Side-chain replacements in a nanobody modelled against TusB

The target is the sulfurtransferase complex subunit TusB from a Xanthomonadales bacterium. The site combines a largely hydrophobic helical surface, bordered by arginines, with neighbouring strand and loop residues, many of them polar.

Target sequence: MSALHHVSVGPTAREHWAQLELALGEGDVLVLLDGATADLAAIAAWKRSLALELRCVIPQIALLAGLAVPPAIEVIDDRHWWRLIASHEILLEWN

Starting nanobody sequence: QVQLQESGGGLVQPGGSLRLSCSASGSDFIIIIMGWYRQALGKQRELVANIYRDGYTDYIDSVKGRFTISRDNAKNMVYLQMNSLKPEDTAVYFCNAIEVDPRRLSNIRRYWGQGTQVTVSS

A model of the two together, with the target as the first chain:
């Protein structure tokens, strides 16, 4: 049973990210929001370092104009985000 | 806090119809999804249908073509029209709402109604 994580802090919030990393399971989905969008390159590098299959997504509503999105991070429309929320029983929040 | 109140359940013969209603009140933010789940005796709660803020709808395969979810935005109501009912549709039906804080998108809240019994029996 995969979990949907809403992540609003970036990797510089080291304690939150260490806890996130411990909570990750195979096939989990990370939704990047708010402060997490400040350094997508750092998150992409972090994802590449994991031996875990993980989706990292950013909803269109959270994507600031001019922000470059690395290939490891998928841009999804808002309806797709809402459908992820509806389809996951385990919802976790990292603020 | 969102409060959800279901109505419209009851006993019906196979092939019959029922219309469930759910009223939502007390929303502080944006309701992005309203939907119906059901739980048969001894089973896990399962999704039946969702209606999204943009009007898009989802249904599980076993109810497609028989059930229709709709909403009345002016009344903050969501409905489930259930046609061609089968004994396998017997369950407690729960209204569900998902609310998002537009100023903090990670603040997502899920609410449940108390449930309404639907019994399909000959």
């Amino acid at each position: 049973m995969s979990a949907l994580h809403h992540v609003s802090v970036g990797p510089t919030a080291r304690e939150h990210w260490a806890q996130l990393e411990l909570a990750l399971g195979e096939g989990d989905v990370l939704v990047l929001l708010d402060g997490a969008t400040a350094d997508l390159a750092a998150i992409a590098a972090w994802k590449r370092s994991l031996a875990l299959e993980l989706r990292c997504v950013i909803p269109q509503i959270a994507l600031l104009a001019g922000l470059a999105v690395p290939p490891a991070i998928e841009v999804i429309d808002d309806r797709h985000w809402w459908r992820l929320i509806a389809s996951h029983e385990i919802l976790l929040e990292w603020n | 806090q969102v409060q959800l109140q279901e109505s419209g359940g009851g006993l019906v013969q196979p092939g019959g119809s029922l219309r469930l209603s759910c009223s939502a009140s007390g929303s502080d933010f944006i309701i992005i999804i309203m939907g119906w789940y059901r739980q048969a005796l001894g089973k896990q709660r399962e999704l039946v249908a969702n209606i999204y803020r943009d009007g898009y709808t989802d249904y599980i395969d076993s109810v497609k073509g028989r059930f229709t979810i709709s909403r009345d935005n002016a009344k903050n109501m969501v409905y489930l029209q259930m046609n061609s009912l089968k004994p396998e549709d017997t369950a407690v039906y729960f209204c569900n709402a998902i609310e998002v804080d537009p100023r903090r998108l990670s603040n997502i809240r899920r609410y449940w109604g108390q449930g309404t019994q639907v019994t399909v029996s000959s």

Every structure and binding outcome here is computed, and none is measured. Residues are numbered sequentially along each chain, not by an antibody scheme, and belong to the binder unless assigned to the target.

In the starting model, CDR1 and CDR2 gather around target Trp82, while Asp54 and Asp58 form salt bridges with target Arg79 and Arg83, respectively. CDR3 covers a stretch that includes target Leu33, Trp81, Ile85 and Glu93. This design is the first lead, and each trial modifies the current lead, the best design so far.

1. Leu105 to Trp and Ser106 to Leu alter CDR3. Leu105 rests against target Leu33, Ile61 and Trp81, and Ser106 hydrogen-bonds to target Glu93 and Asn95. The pair amounts to a large downgrade in predicted binding and is discarded. Trp105 lies against target Trp81 and Trp82 instead, and Leu106 contacts target Asn95 without either hydrogen bond. The indole may be too large for the leucine's niche, although the lost polar contacts could also matter.

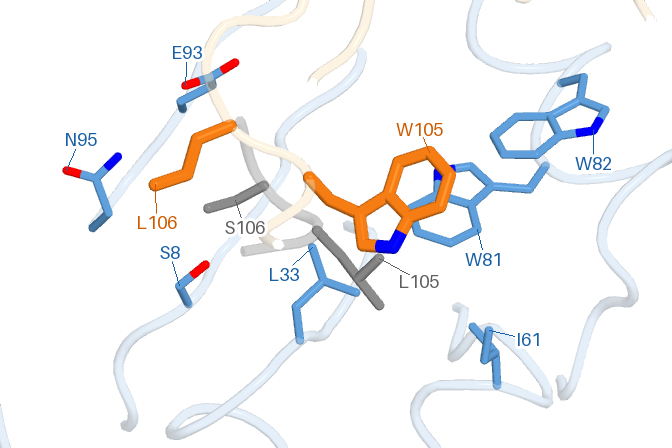
Leu105 to Trp and Ser106 to Leu near target Leu33, Trp81 and Asn95, with old side chains gray, new ones orange and target residues blue. Dashes in these pictures mark polar contacts in a single prediction; the discussion ignores those that don't recur across predictions.

2. Asp28 to Glu, Ile98 to Val and Glu99 to Asp are made together. Only Ile98 has a steady contact, with target Ile85. The modelled complex suggests that the set tightens binding, and it becomes the current lead. Val98 only grazes target Ile85, which Ile33 now reaches, and the backbones of Leu105 and Ser106 gain hydrogen bonds to target Asp34. CDR3 may settle more comfortably, but no single replacement can be credited.

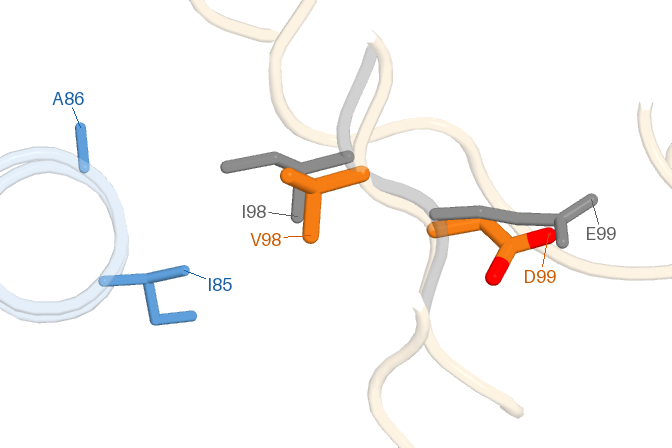
Ile98 to Val and Glu99 to Asp, with target Ile85 and Ala86.

3. Tyr52 to Phe accompanies Asn107 to Lys. Tyr52 in CDR2 contacts target Trp82, Arg83 and Ala86, while Asn107 brushes target Glu93. With both in place, predicted binding is weaker than for the current lead. The new residues keep these contacts and Phe52 adds target Arg79, but CDR3 loses its backbone hydrogen bonds to target Asp34. That loss may explain the result.

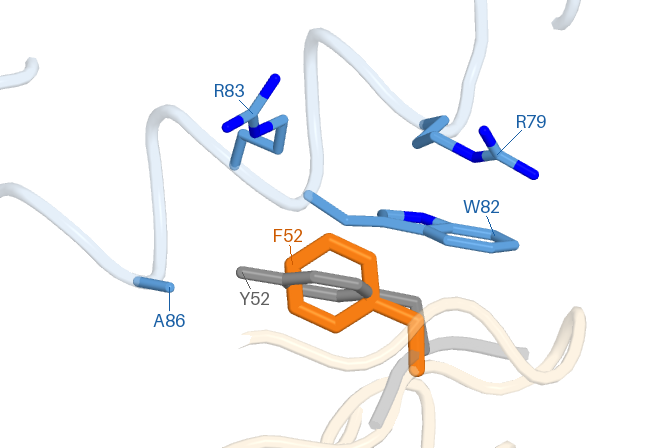
Tyr52 to Phe, with target Arg79, Trp82, Arg83 and Ala86.

4. Val100 to Thr, Arg104 to Ser and Ser106 to Asn all fall in CDR3. Val100 and Arg104 make only glancing contacts, whereas Ser106 hydrogen-bonds to target Asp34, Glu93 and Asn95. The set is a predicted downgrade to binding. Asn106 bonds only to target Asn95, and Leu105 loses its backbone bond to target Asp34. The amide probably cannot reproduce the geometry of the small hydroxyl.

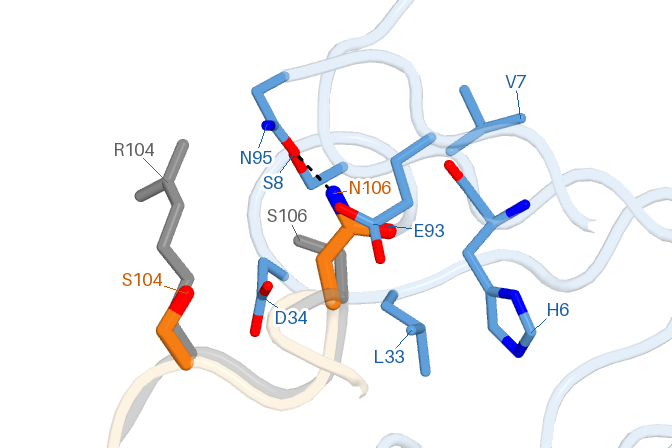
Ser106 to Asn and Arg104 to Ser, with target Asp34, Glu93 and Asn95.

5. Val98 to Ile is paired with Arg110 to Ser. Val98 lightly touches target Ile85, whose backbone accepts a hydrogen bond from Arg110. The model suggests that the pair greatly loosens binding. Ser110 has no stable contact, the pose shifts, Ile98 meets target Trp82, and CDR1 loses several hydrophobic contacts. Since the starting design accommodates Ile98, losing the long arginine anchor seems the likelier cause.

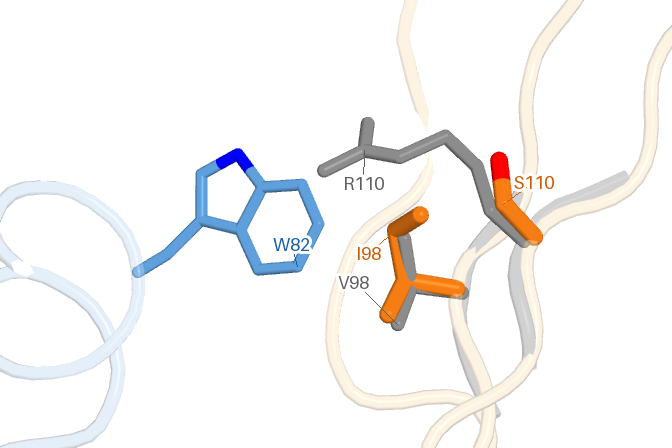
Arg110 to Ser and Val98 to Ile near target Trp82, with the old binder superposed on the new pose.

6. Asp58 to Lys, Leu105 to Ile and Ser106 to Arg are combined. Asp58 pairs with target Arg83, Leu105 nestles among target Leu33, Ile61, Ala62 and Trp81, and Ser106 bonds to target Asp34, Glu93 and Asn95. With these replacements, computed binding is far weaker than for the current lead. No reliable pose emerges. Repulsion between Lys58 and target Arg83 is plausible, as is crowding in CDR3.

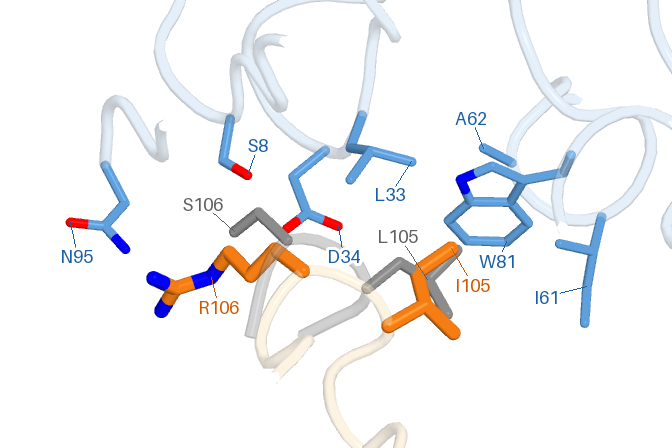
Ser106 to Arg and Leu105 to Ile, with target Leu33, Asp34, Ile61 and Trp81.

7. Arg53 to Ile comes with Asn107 to Gly. Arg53 leans on target Trp82, and Asn107 skims target Glu93. The pair is a downgrade to modelled binding. Ile53 keeps the tryptophan contact, but despite gains elsewhere, CDR3 loses its backbone bonds to target Asp34 and its contact with target Ala62. Glycine may make the loop too flexible.

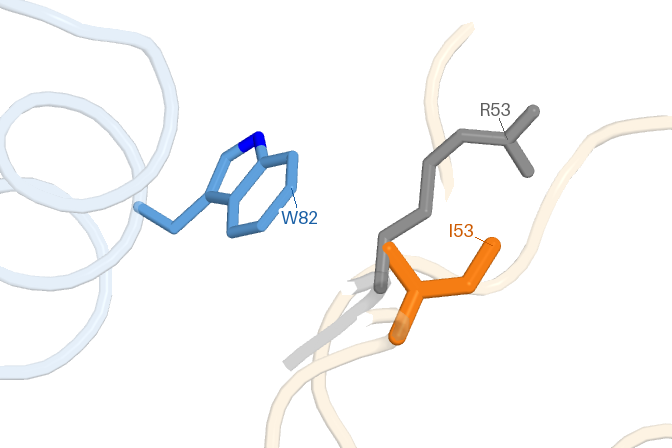
Arg53 to Ile, with target Trp82.

8. Arg53 to Ile, beside target Trp82, is now joined by Tyr56 to Gly, which removes a ring lying against target Arg79 and Arg83. The modelled complex suggests essentially unchanged binding, and the current lead stands. Gly56 scarcely reaches the target, and the backbone bonds to target Asp34 disappear. New packing may compensate, as Tyr52 and Asp54 close on target Arg79 and Val98 on target Ile85.

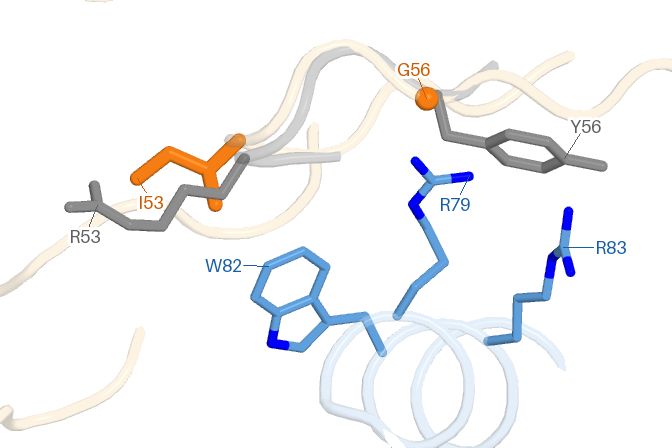
Tyr56 to Gly and Arg53 to Ile, with target Arg79, Trp82 and Arg83.

9. Arg53 to Ile is combined with Ser106 to Met. Arg53 contacts target Trp82, and Ser106 bonds to target Asp34, Glu93 and Asn95. With both in place, predicted binding is stronger, and this design becomes the current lead. Ile53 stays on target Trp82, while Met106 spreads across target His6, Ser8, Leu33, Glu93 and Asn95. The backbones of Asn107 and Ile108 bond to target Glu93, and Arg110 reaches the backbone of target His88. Flexible packing and new hydrogen bonds apparently outweigh those lost, though neither replacement is tested alone.

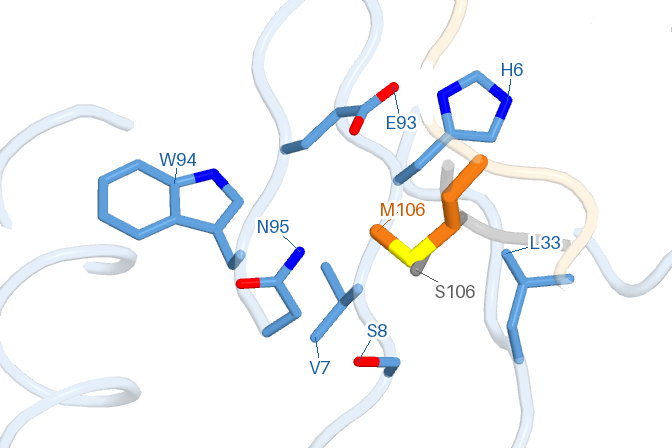
Ser106 to Met, with target His6, Ser8, Leu33, Glu93 and Asn95.

10. Asp54 to Glu accompanies Ile108 to Asn. Asp54 pairs with target Arg79 and touches target Trp82, while Ile108 covers target His6 and Ile85. This is a large downgrade to predicted binding. The binder cannot be placed with confidence. A polar amide probably suits the hydrophobic contact poorly, and the longer acid may strain the salt bridge.

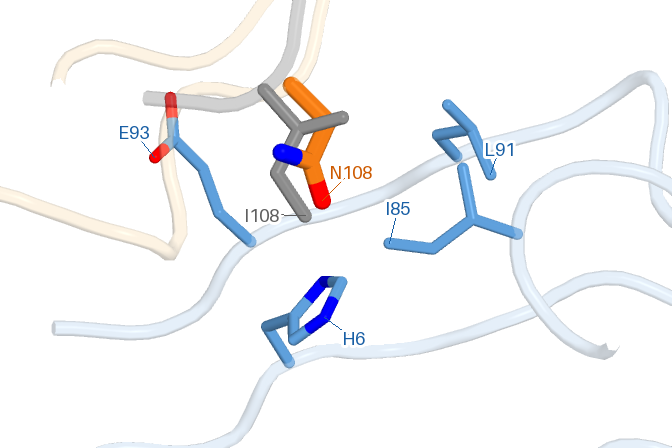
Ile108 to Asn, with target His6, Ile85, Leu91 and Glu93.

11. Ile32 to Leu and Ile33 to Pro alter CDR1. Both isoleucines touch target Trp82, and Ile33 also meets target Ile85 and Ala86. Modelling suggests that the pair greatly loosens binding. The pose is too uncertain to assign contacts. Proline, which restricts the backbone and lacks an amide hydrogen, may distort this hydrophobic surface.

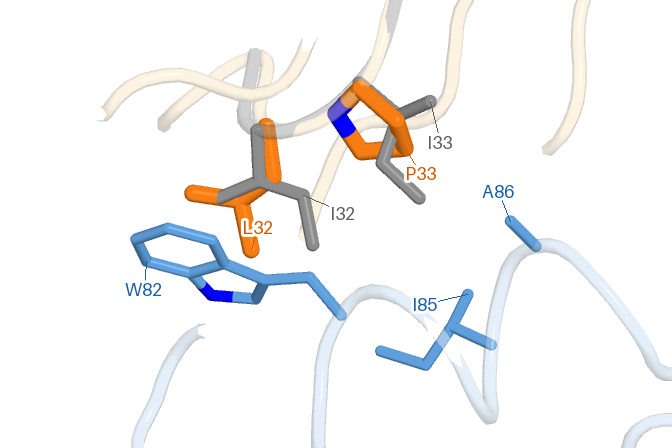
Ile33 to Pro and Ile32 to Leu near target Trp82, Ile85 and Ala86, with the variant superposed on the earlier design's pose.

12. Tyr52 to Phe, Leu105 to Pro and Met106 to Ser are made together. Tyr52 adjoins target Trp82, Leu105 contacts target Leu33, Ile61 and Trp81, and Met106 covers the patch around target Glu93. With these in place, expected binding is far weaker than for the current lead. Phe52 keeps its packing and Ser106 forms hydrogen bonds, but Pro105 retains only target Trp81. Losing the leucine's reach is a likely contributor.

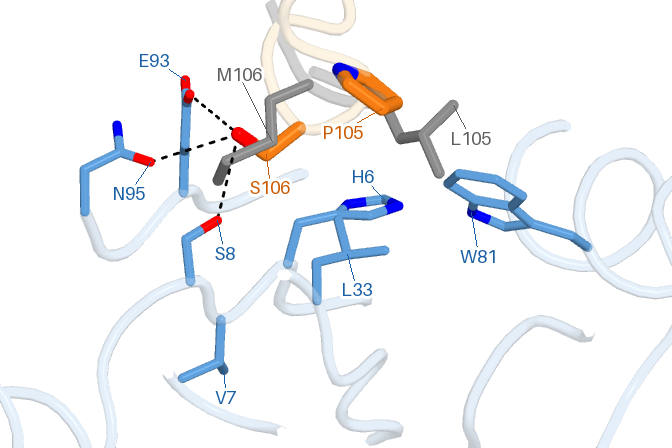
Met106 to Ser and Leu105 to Pro, with target Leu33, Trp81, Glu93 and Asn95.

13. Tyr52 to His, Leu105 to Phe and Ile108 to Leu change the packing around target Trp82, Ile61 and His6, respectively. The set represents a large downgrade to computed binding. No dependable complex is obtained, so contacts cannot explain the result. Both CDR3 replacements remain hydrophobic, which hints that shape matters, although the more polar His52 could equally be responsible.

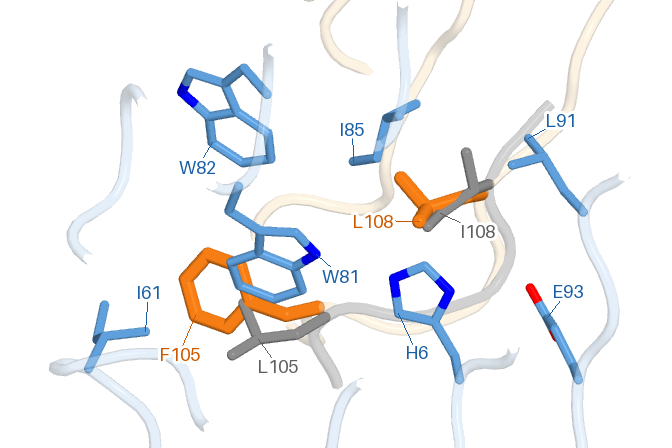
Leu105 to Phe and Ile108 to Leu, with target His6, Ile61, Trp81 and Ile85.

14. Ile53 to Phe is paired with Val98 to Pro. Ile53 sits on target Trp82, and Val98 lies at the edge of target Ile85. The prediction is that the pair greatly loosens binding. The binder finds no well-defined placement. Proline may disturb the base of CDR3, or the rigid phenyl ring may crowd the target tryptophan.

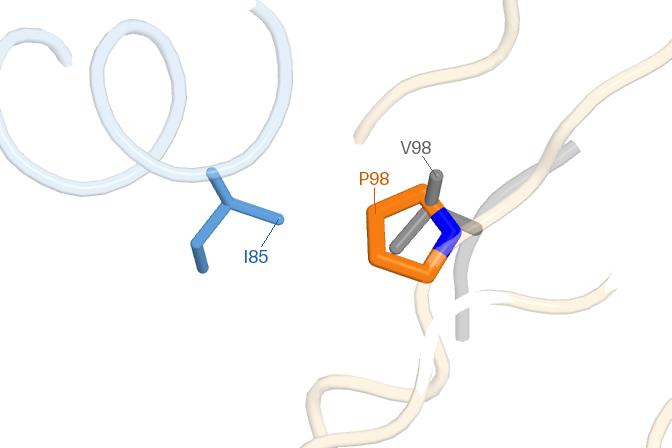
Val98 to Pro, with target Ile85.

15. Leu105 to Ile comes with Arg110 to Leu. Leu105 contacts target Leu33, Ile61 and Trp81, and Arg110 bonds to the backbone of target Ile85 and His88. With both in place, predicted binding is far weaker than for the current lead. The pose is unresolved. A leucine side chain cannot donate the arginine's hydrogen bonds, and isoleucine, branching nearer the backbone, may fit position 105 poorly.

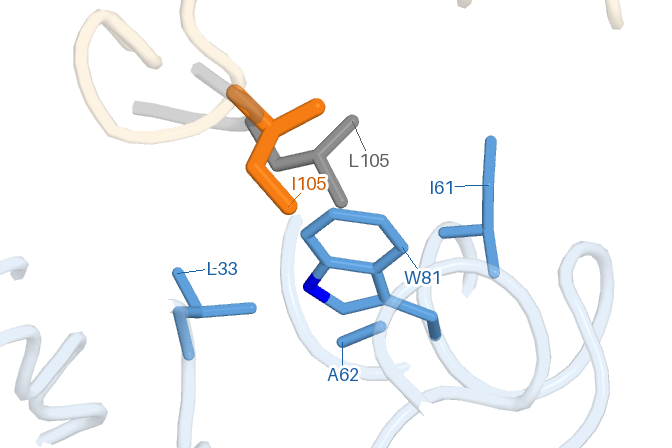
Leu105 to Ile, with target Leu33, Ile61, Ala62 and Trp81.

16. Asn107 to Tyr and Ile108 to Phe introduce adjacent rings. Both original residues bond through their backbones to target Glu93, and Ile108 touches target His6 and Ile85. The pair is a large downgrade to modelled binding. Tyr107 bonds to target Asn95 and Phe108 adds target Trp81, but both backbone bonds vanish and Leu105 leaves target Leu33 and Trp81. The extra bulk seems to displace the loop.

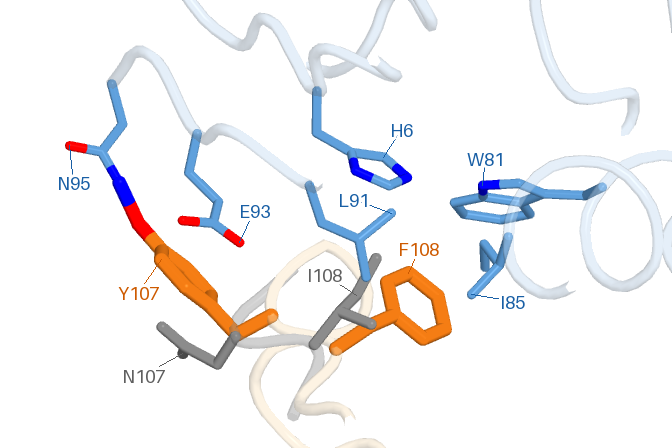
Ile108 to Phe and Asn107 to Tyr, with target His6, Trp81, Ile85 and Asn95.

17. Tyr52 to Phe accompanies Ile108 to Val. Tyr52 contacts target Trp82, Arg83 and Ala86, and Ile108 contacts target His6 and Ile85. The modelled complex suggests much looser binding than for the current lead. Val108 preserves the isoleucine's contacts, Phe52 exchanges target Ala86 for target Arg79, and Asn107 loses its backbone bond to target Glu93. These modest changes do not explain so large a loss.

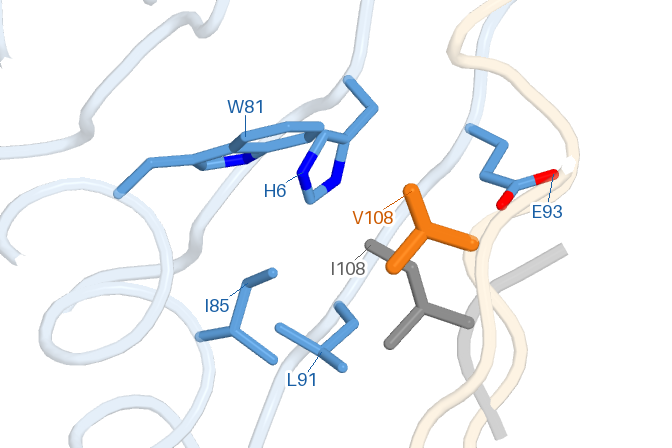
Ile108 to Val, with target His6, Ile85 and Glu93.

18. Met106 to Ser is combined with Ile108 to Val. Met106 spans target His6, Ser8, Leu33, Glu93 and Asn95, while Ile108 rests on target His6 and Ile85. With both in place, predicted binding is stronger, and both are retained. Ser106 hydrogen-bonds to target Asp34 and Glu93, the backbone bonds to target Asp34 return, and Arg110 adds a bond to the backbone of target Glu89. Val108 keeps its packing partners. The two smaller residues may let the loop reseat; each also appears in an unfavourable trial, so context probably matters.

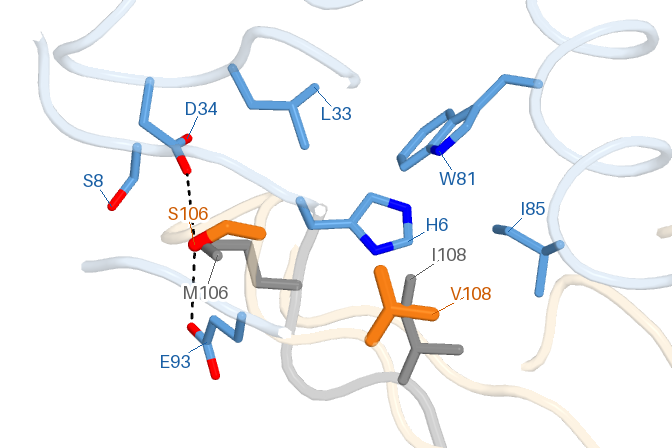
Met106 to Ser and Ile108 to Val, with target His6, Asp34, Ile85 and Glu93.

The design from trial 18 is the best overall, with a confidently modelled interface and far stronger predicted binding than the start. It carries Asp28 to Glu, Arg53 to Ile, Ile98 to Val, Glu99 to Asp and Ile108 to Val.

Final nanobody sequence: QVQLQESGGGLVQPGGSLRLSCSASGSEFIIIIMGWYRQALGKQRELVANIYIDGYTDYIDSVKGRFTISRDNAKNMVYLQMNSLKPEDTAVYFCNAVDVDPRRLSNVRRYWGQGTQVTVSS

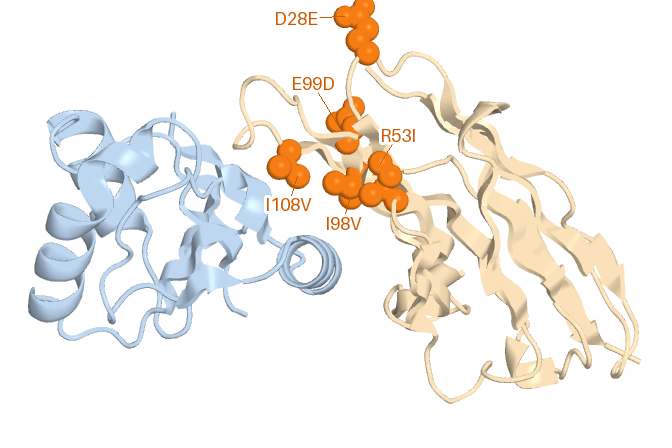
The final complex, with the target pale blue, the binder pale orange and side chains that differ from the start as orange spheres.

Against this target, the predictions favour a hydrophobic collar of Ile32, Ile33, Tyr52 and Ile53 around target Trp82, with the acids Asp54 and Asp58 facing target Arg79 and Arg83. Every variant lacking Tyr52 fares worse, always alongside other replacements, whereas Tyr56 appears more dispensable.

In CDR3, they favour leucine at 105 against target Leu33 and Ile61, compact aliphatic residues at 98 and 108 beside target Ile85, and arginine at 110 to reach the target backbone. Position 106 accepts either a hydrogen-bonding serine or a flexible, packing methionine, with serine alongside Val108 the best combination seen. Because replacements always come in groups, the cautions are inferences: the predictions disfavour proline at 33, 98 or 105, aromatic bulk at 105 or 108, a polar residue at 108, a positive charge at 58 and removal of Arg110.